Scientist: What is the target, and where does the binder sit?

Colleague: It is a single-stranded DNA-binding protein from an unclassified Mycoplasma, possibly just one domain. The site consists mostly of strands, with a few loop residues. Every structure and binding outcome here is a prediction, and none comes from measurement.

Scientist: The target sequence is MVNQVFLIGRLVRNPELFETANKTEVAKITLAIQKGYKNQDGIYEVDYINCTLWRGIAKSICDYCKKGDTIAVRGKLESNRYEKDGKMVYSTDVIAEKISFISSKKEEIKKEIE

The starting design, a 70-residue minibinder, is DEEEVSEEELKRLERLLRKAFRAMLKAFKDSGGSAKVVFEFDFPDNPEVQKLVNRFFKELVEEVRKLAAQ

A model of the two together, with the target as the first chain:
Amino acid sequence: MVNQVFLIGRLVRNPELFETANKTEVAKITLAIQKGYKNQDGIYEVDYINCTLWRGIAKSICDYCKKGDTIAVRGKLESNRYEKDGKMVYSTDVIAEKISFISSKKEEIKKEIE
Amino acid sequence: DEEEVSEEELKRLERLLRKAFRAMLKAFKDSGGSAKVVFEFDFPDNPEVQKLVNRFFKELVEEVRKLAAQ
């Protein structure tokens, strides 16, 4: 199975850098990805996609990106299984291989003065 | 040590990437800044495959940056 994911979306919160027990740097982010189509009520729905970034990529996003920034991610899907509240939970996560900054959240302030 | 990828597989990947490129640009424009595409096509960690995937991502980023800067 080709396991390549391309995402462009907005960071829902400031990225935070953590370190694993093996002293590997990691960051976990969530991207808000608005769908390109409207639902029955005329509203664009939003997907929230979790991404895990390792080592240099994790440091870069934490150093250069903030809540509301639009970034591009190339990565792969990874499914995980874990126990929560006595039940097995299945989750899907994107493991980032490359990231790129697209734009920052700032432009709407000036438009309303018009 | 890497498994070779056939010419036909590379051509198929290129066709998929071109479709994905157009779909992601349309999604980005339609949504005001978002896009997602997922490939479900197994291919090895081969330099030629990685080159195509990296080129696609680079070109996509360049184009969406232009759109975001308008």

How do they meet?

Colleague: The binder's strand pairs with the target's through backbone hydrogen bonds at target V2, Q4, F6 and I8, while two binder helices cover the neighboring surface. This design is our reference, and any variant that beats it takes its place.

Scientist: Take D42N. This binder loop aspartate only grazes target M1.

Colleague: Predicted affinity is about unchanged. Asparagine grazes M1 too, so the charge probably contributes little.

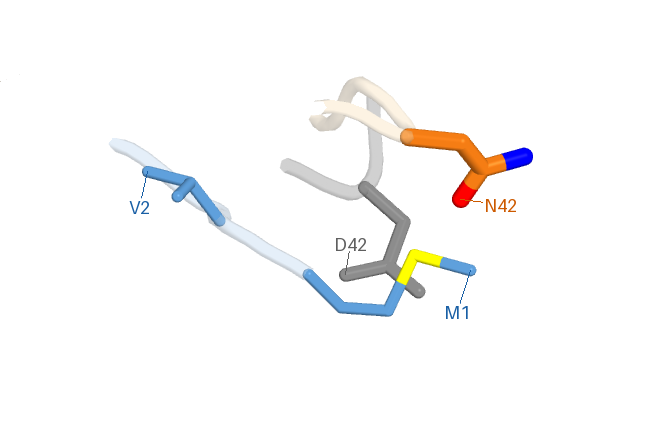
D42N beside target M1 and V2, with the old side chain gray, the new one orange and target residues blue. Only one of the repeated predictions is pictured each time, with dashes for its possible hydrogen bonds; the text follows the consensus of the predictions, so the two can differ.

Scientist: What about E40V, in the binder's strand? The glutamate brushes target M1 and V2.

Colleague: It ranks about the same. Valine lightly touches target V2 and N3, and binder S31 stops packing on target Q34. Valine suits strands, but apparently finds little to grip here.

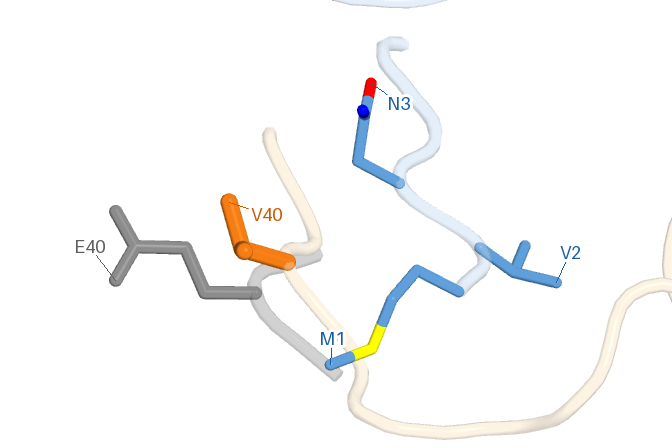
E40V with target M1, V2 and N3.

Scientist: Suppose we combine F39Y and F57L. Binder F39 pairs with target Q4 and packs against Q4 and F6. Binder F57, in the second helix, lies against target F6, A72, V73, R74 and K98.

Colleague: Predicted affinity falls sharply, and no reliable bound arrangement emerges. Leucine may underfill that broad patch, or tyrosine's hydroxyl may be hard to accommodate; the pair cannot tell us which.

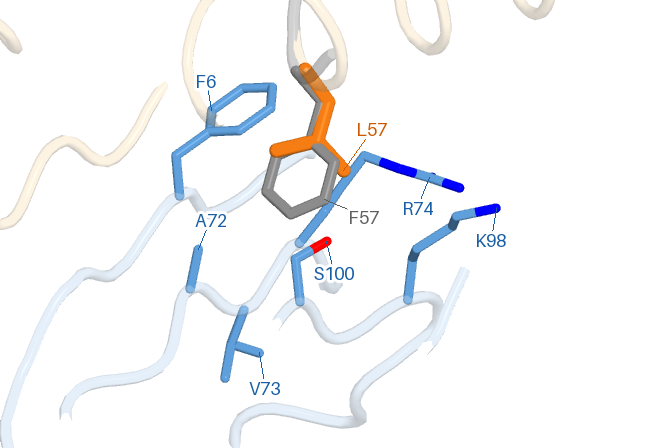
F57L with target F6, A72, V73, R74, K98 and S100.

Scientist: And F41I? This strand phenylalanine makes a backbone bond to target V2 and packs against it.

Colleague: The predicted effect is neutral. Isoleucine keeps both interactions, so the ring seems dispensable.

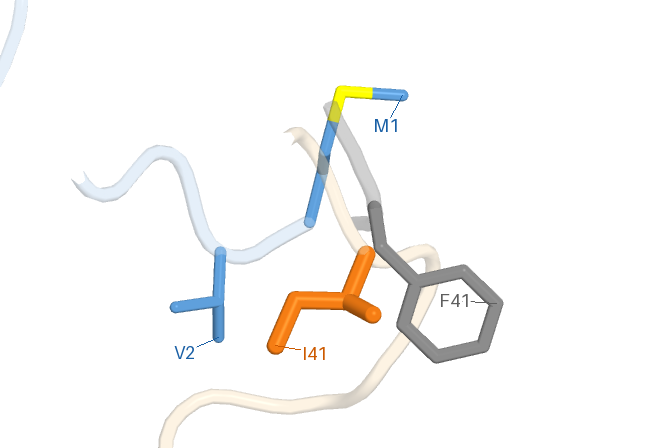
F41I with target M1 and V2.

Scientist: Now pair F41I with S34R. That binder loop serine rests on target I33 and Q34 and hydrogen-bonds to the Q34 backbone.

Colleague: The calculation strongly disfavors the variant, and cannot place it with confidence. Since F41I alone is tolerated, suspicion falls on the arginine, which may be too bulky for the serine's niche.

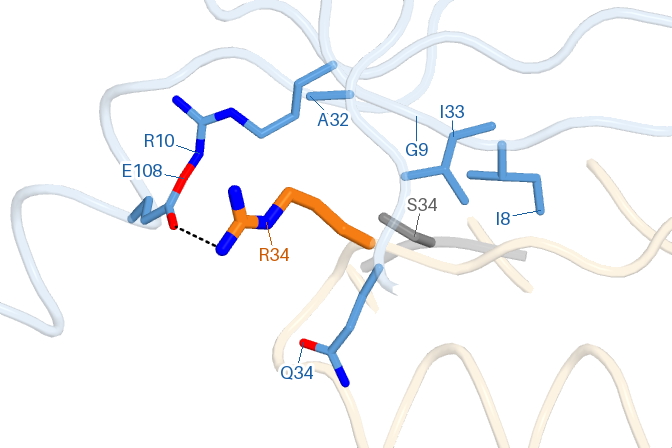
S34R with target I8, R10, I33 and Q34 among its neighbors.

Scientist: What does L17A do? The leucine, in the binder's first helix, has no persistent target contact.

Colleague: Predicted affinity decreases. Alanine makes no lasting contact either, but binder S34 loses its packing on target Q34, and binder A35 on target I8. The leucine may support the fold that positions them.

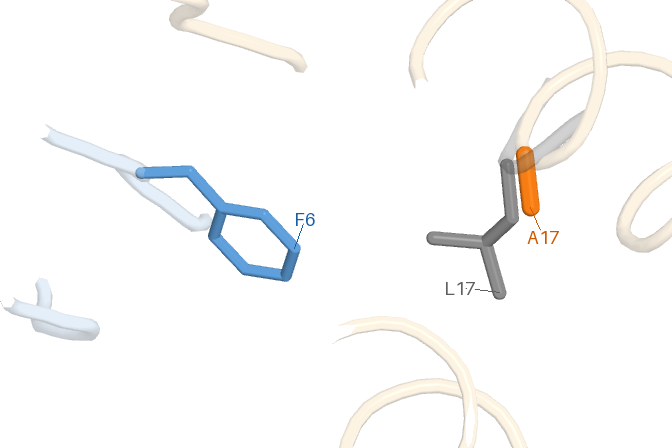
L17A near target F6.

Scientist: How about L60R, in the second helix, where leucine lies against target I8?

Colleague: It ranks far worse. Arginine has no stable target contact, and packing is lost between binder S34 and target Q34, and between binder V61 and target S100. A charge probably fits poorly in this nonpolar cluster.

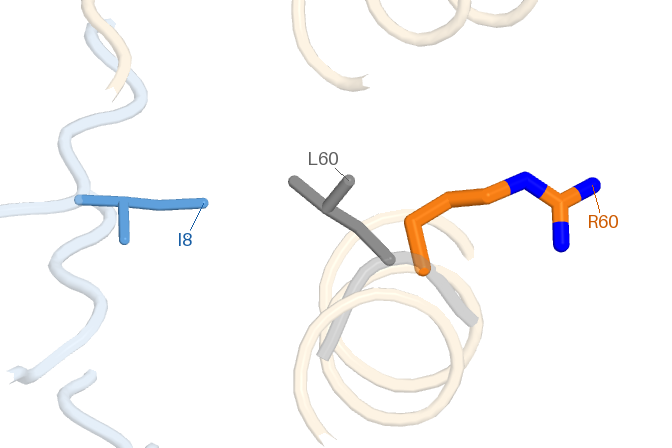
L60R near target I8.

Scientist: Consider F28L with E40L. Binder F28, in the first helix, sits on target I8, while E40 skims target M1 and V2.

Colleague: The predicted effect is strongly negative. Binder L28 still reaches target I8, but binder M24 no longer does, and L40 only brushes target M1, V2, N3 and L77. Losing the ring may loosen packing around I8, though neither change is isolated.

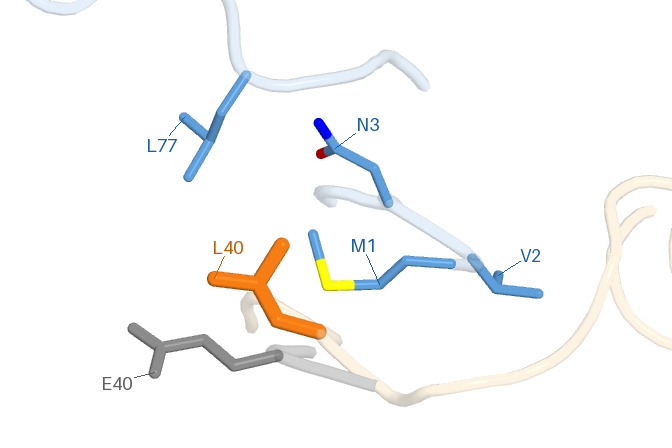
E40L with target M1, V2, N3 and L77.

Scientist: Back at the phenylalanine paired with target V2, what about F41M?

Colleague: Predicted affinity holds level. Methionine keeps the backbone bond and the packing, as isoleucine does, suggesting that various hydrophobic shapes serve here.

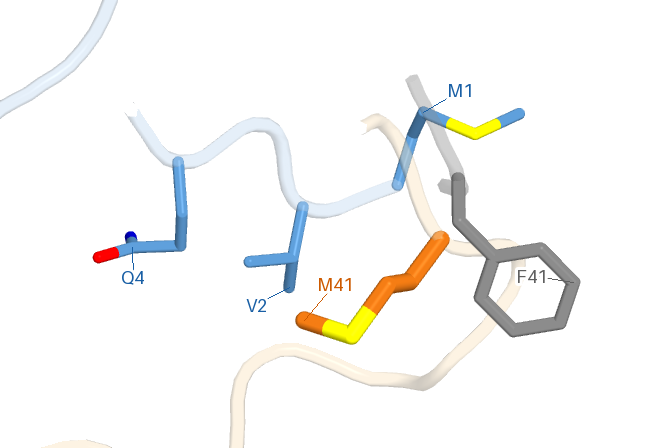
F41M with target M1, V2 and Q4.

Scientist: Next are S31N and R65L, in the binder's two helices. S31 packs on target Q34 and bonds to it through its backbone. R65 bonds to the backbone of target F101 and leans on I102.

Colleague: The pair is disfavored by the calculation. Binder N31 keeps the serine's contacts and adds a bond to the target G36 backbone, but binder S34 loses its packing on Q34. Leucine retains I102 yet has no side-chain donor for F101. Either loss might outweigh the gain.

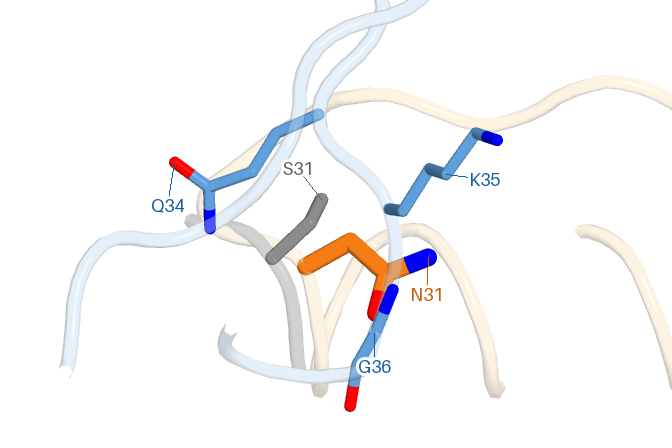
S31N with target Q34, K35 and G36.

Scientist: And S31L with G33N? The serine has those contacts with target Q34, and the loop glycine just grazes target I8, G9 and T70.

Colleague: Predicted affinity falls. Binder L31 packs on target Q34 and Y44 but loses the backbone bond, while N33 makes only glancing contacts. Binder S34 and A35 lose packing on target Q34 and I8, respectively. Either larger residue could distort this turn.

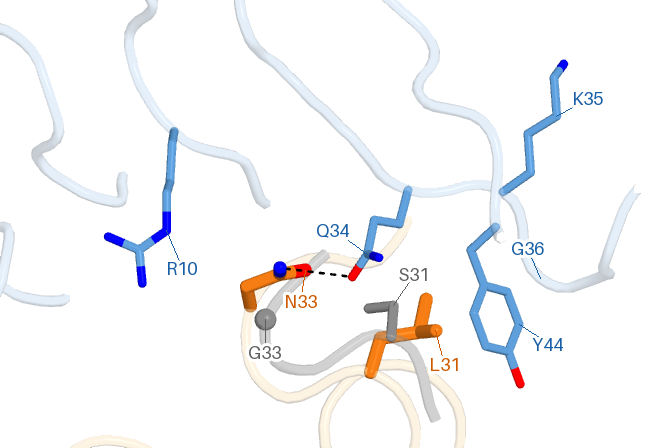
S31L and G33N with target R10, Q34, G36 and Y44 among their neighbors.

Scientist: What happens with F43V, in the loop after the binder's strand? The phenylalanine hardly meets target V2.

Colleague: Predicted affinity rises, and this becomes the reference. Valine forms a backbone bond with target M1, and binder D45 gains a salt bridge to target K76. The smaller, branched residue probably lets the strand pairing run further.

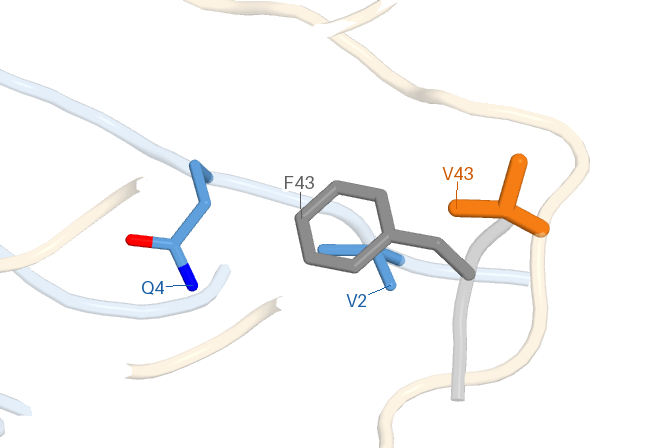
F43V with target V2 and Q4.

Scientist: With V43 in place, try F39E. The phenylalanine pairs with target Q4 and packs on Q4 and F6.

Colleague: It ranks about level. Glutamate keeps the backbone bond but loses the packing, while binder F41 now reaches target Q4, perhaps compensating.

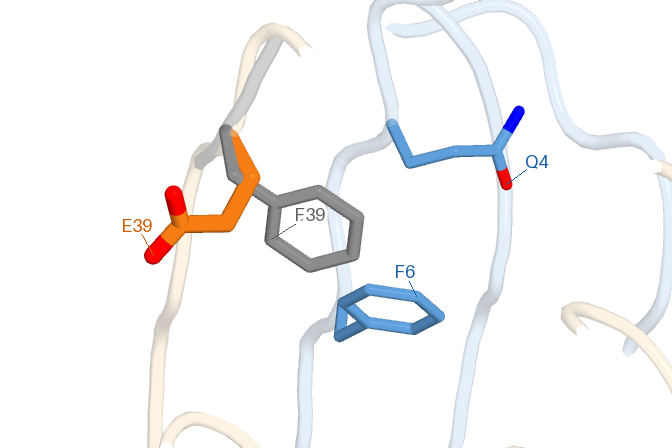
F39E with target Q4 and F6.

Scientist: What if that same residue takes F39L, together with L60F? In this reference, binder L60 only skims target F6 and I8.

Colleague: The predicted effect is negative. Binder L39 keeps its backbone bond and packs on target F6 but not Q4. Binder F60 settles on target I8, while binder M24 and A35 lose their packing there. The ring may crowd them, though L39 could also contribute.

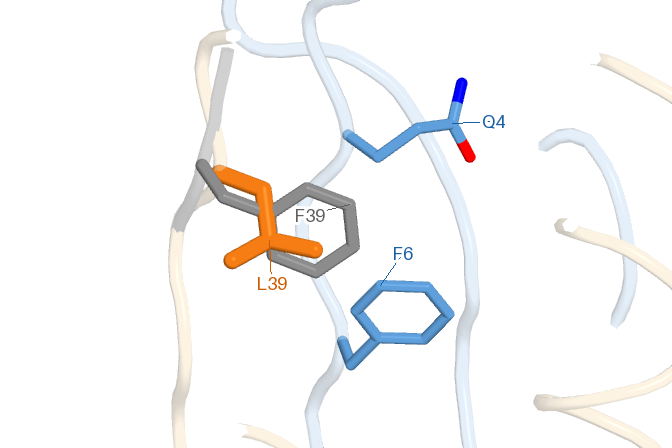
F39L with target Q4 and F6.

Scientist: And S34R alone, replacing the serine that nestles against target I33 and Q34 and bonds to the Q34 backbone?

Colleague: Predicted affinity decreases steeply, again without a trustworthy bound structure. This change suffices by itself, which supports the idea that the niche needs a small residue.

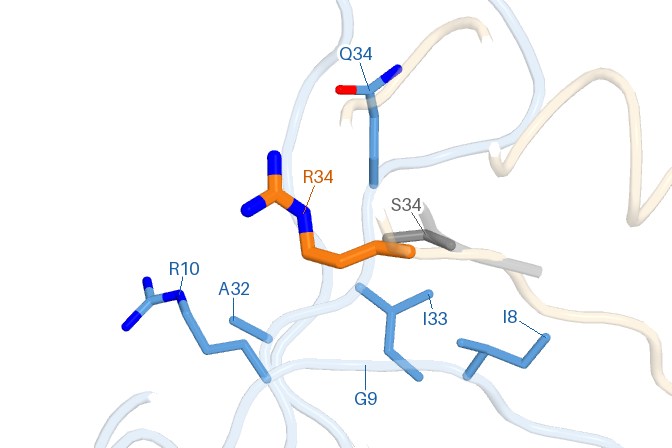
S34R with target I8, G9, R10, A32, I33 and Q34.

Scientist: How does Q50D fare? This glutamine in the binder's second helix has no lasting target contact.

Colleague: The calculation shows no real preference. Aspartate gains a salt bridge to target R74, but competition from water may cancel the benefit.

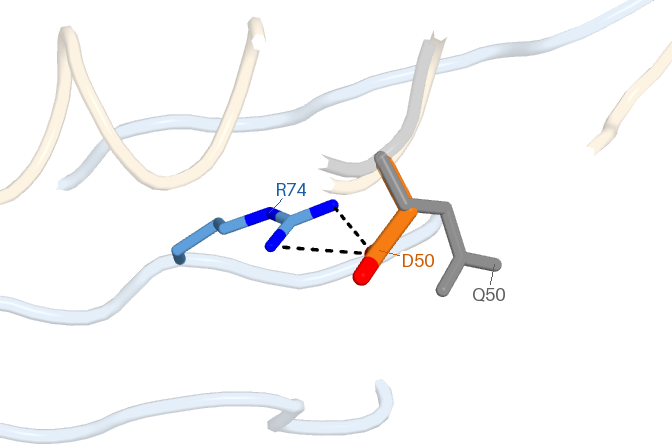
Q50D with target R74.

Scientist: Then N54D, a helical turn along, where asparagine hydrogen-bonds to target R74?

Colleague: Predicted affinity stays much the same. The bond becomes a salt bridge, and binder S31 loses its packing on target Q34. Either polar partner seems adequate for R74.

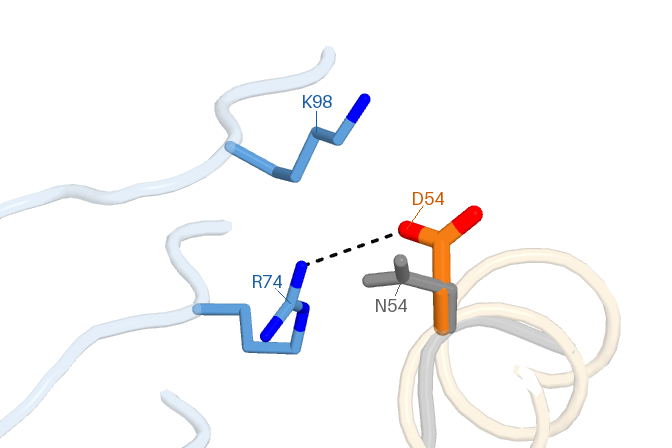
N54D with target R74 and K98.

Scientist: Take M24P with F57V. Binder M24, in the first helix, covers target F6, L7 and I8, and F57 spans the patch from target F6 to K98.

Colleague: This ranks much worse, with no dependable placement on the target. Proline tends to break helices and valine would leave much of the patch unfilled, so either could be responsible.

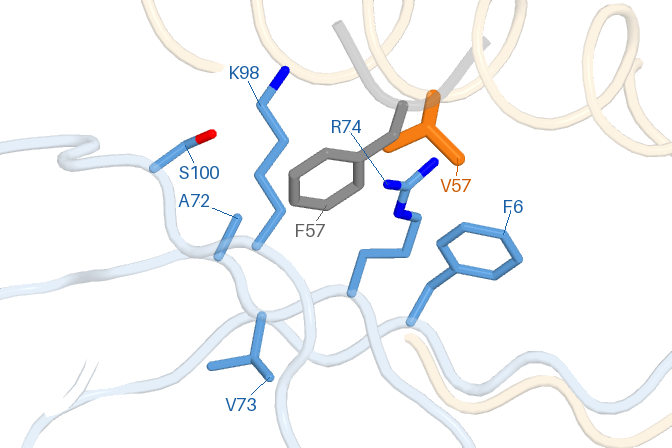
F57V with target F6, A72, V73, R74, K98 and S100.

Scientist: What about K36A with F41I, both in the binder's strand? The lysine lies across target L7, I33 and I49 and forms a salt bridge with target D47. F41 pairs with and packs on target V2.

Colleague: Predicted affinity increases, making this the reference. Alanine keeps only target I33, while isoleucine preserves the V2 contacts. Binder V43 gains packing on V2, and binder A35 loses it on target I8. F41I is neutral in the starting design, hinting at K36A, but it could act differently beside V43. The contacts do not clearly explain the gain.

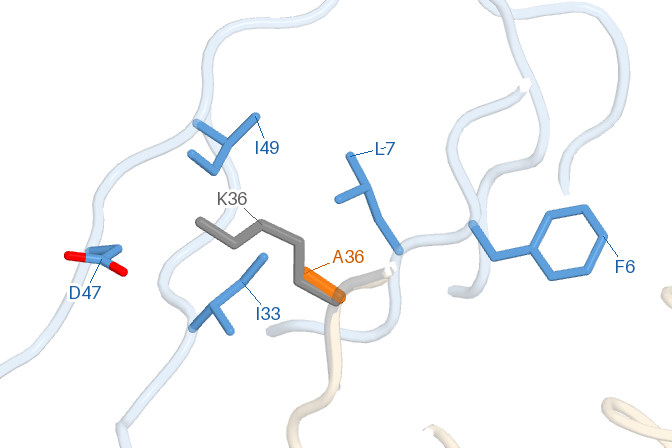
K36A with target F6, L7, I33, D47 and I49.

Scientist: Which design comes out best overall?

Colleague: That one, carrying K36A, F41I and F43V. It ranks far better than the start, and its interface is predicted with confidence. Its sequence is DEEEVSEEELKRLERLLRKAFRAMLKAFKDSGGSAAVVFEIDVPDNPEVQKLVNRFFKELVEEVRKLAAQ

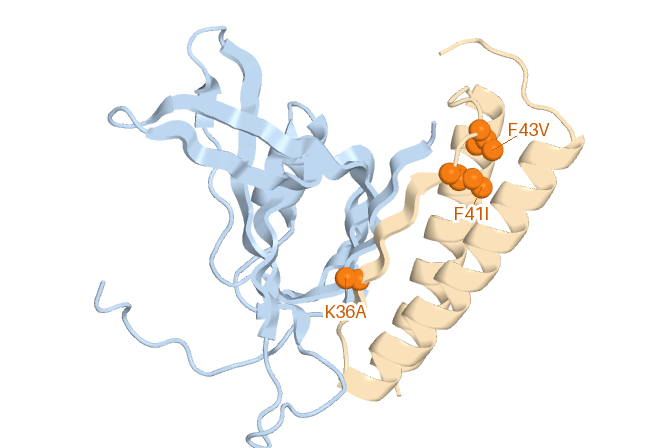
The final complex, with the target pale blue, the binder pale orange and the side chains that differ from the start as orange spheres.

Scientist: So what does this target want from a binder?

Colleague: The predictions favor backbone pairing from binder A35 to V43, along target I8 to M1. Valine beats phenylalanine at binder position 43, position 41 accepts several hydrophobic residues, and position 36 can be alanine, at least alongside I41.

They also favor nonpolar cover over target F6, I8 and I102, supplied by binder L17, M24, F28, F57, V61 and V64, with leucine kept at 60. The case for the rings at 28 and 57, and for R65 reaching the target F101 backbone, rests on paired changes. Near target Q34, small residues at binder positions 31, 33 and 34 look safest.

Avoid arginine at binder positions 34 and 60, alanine at 17 and, on general grounds, proline within a helix. Added salt bridges to target R74 bring no predicted gain.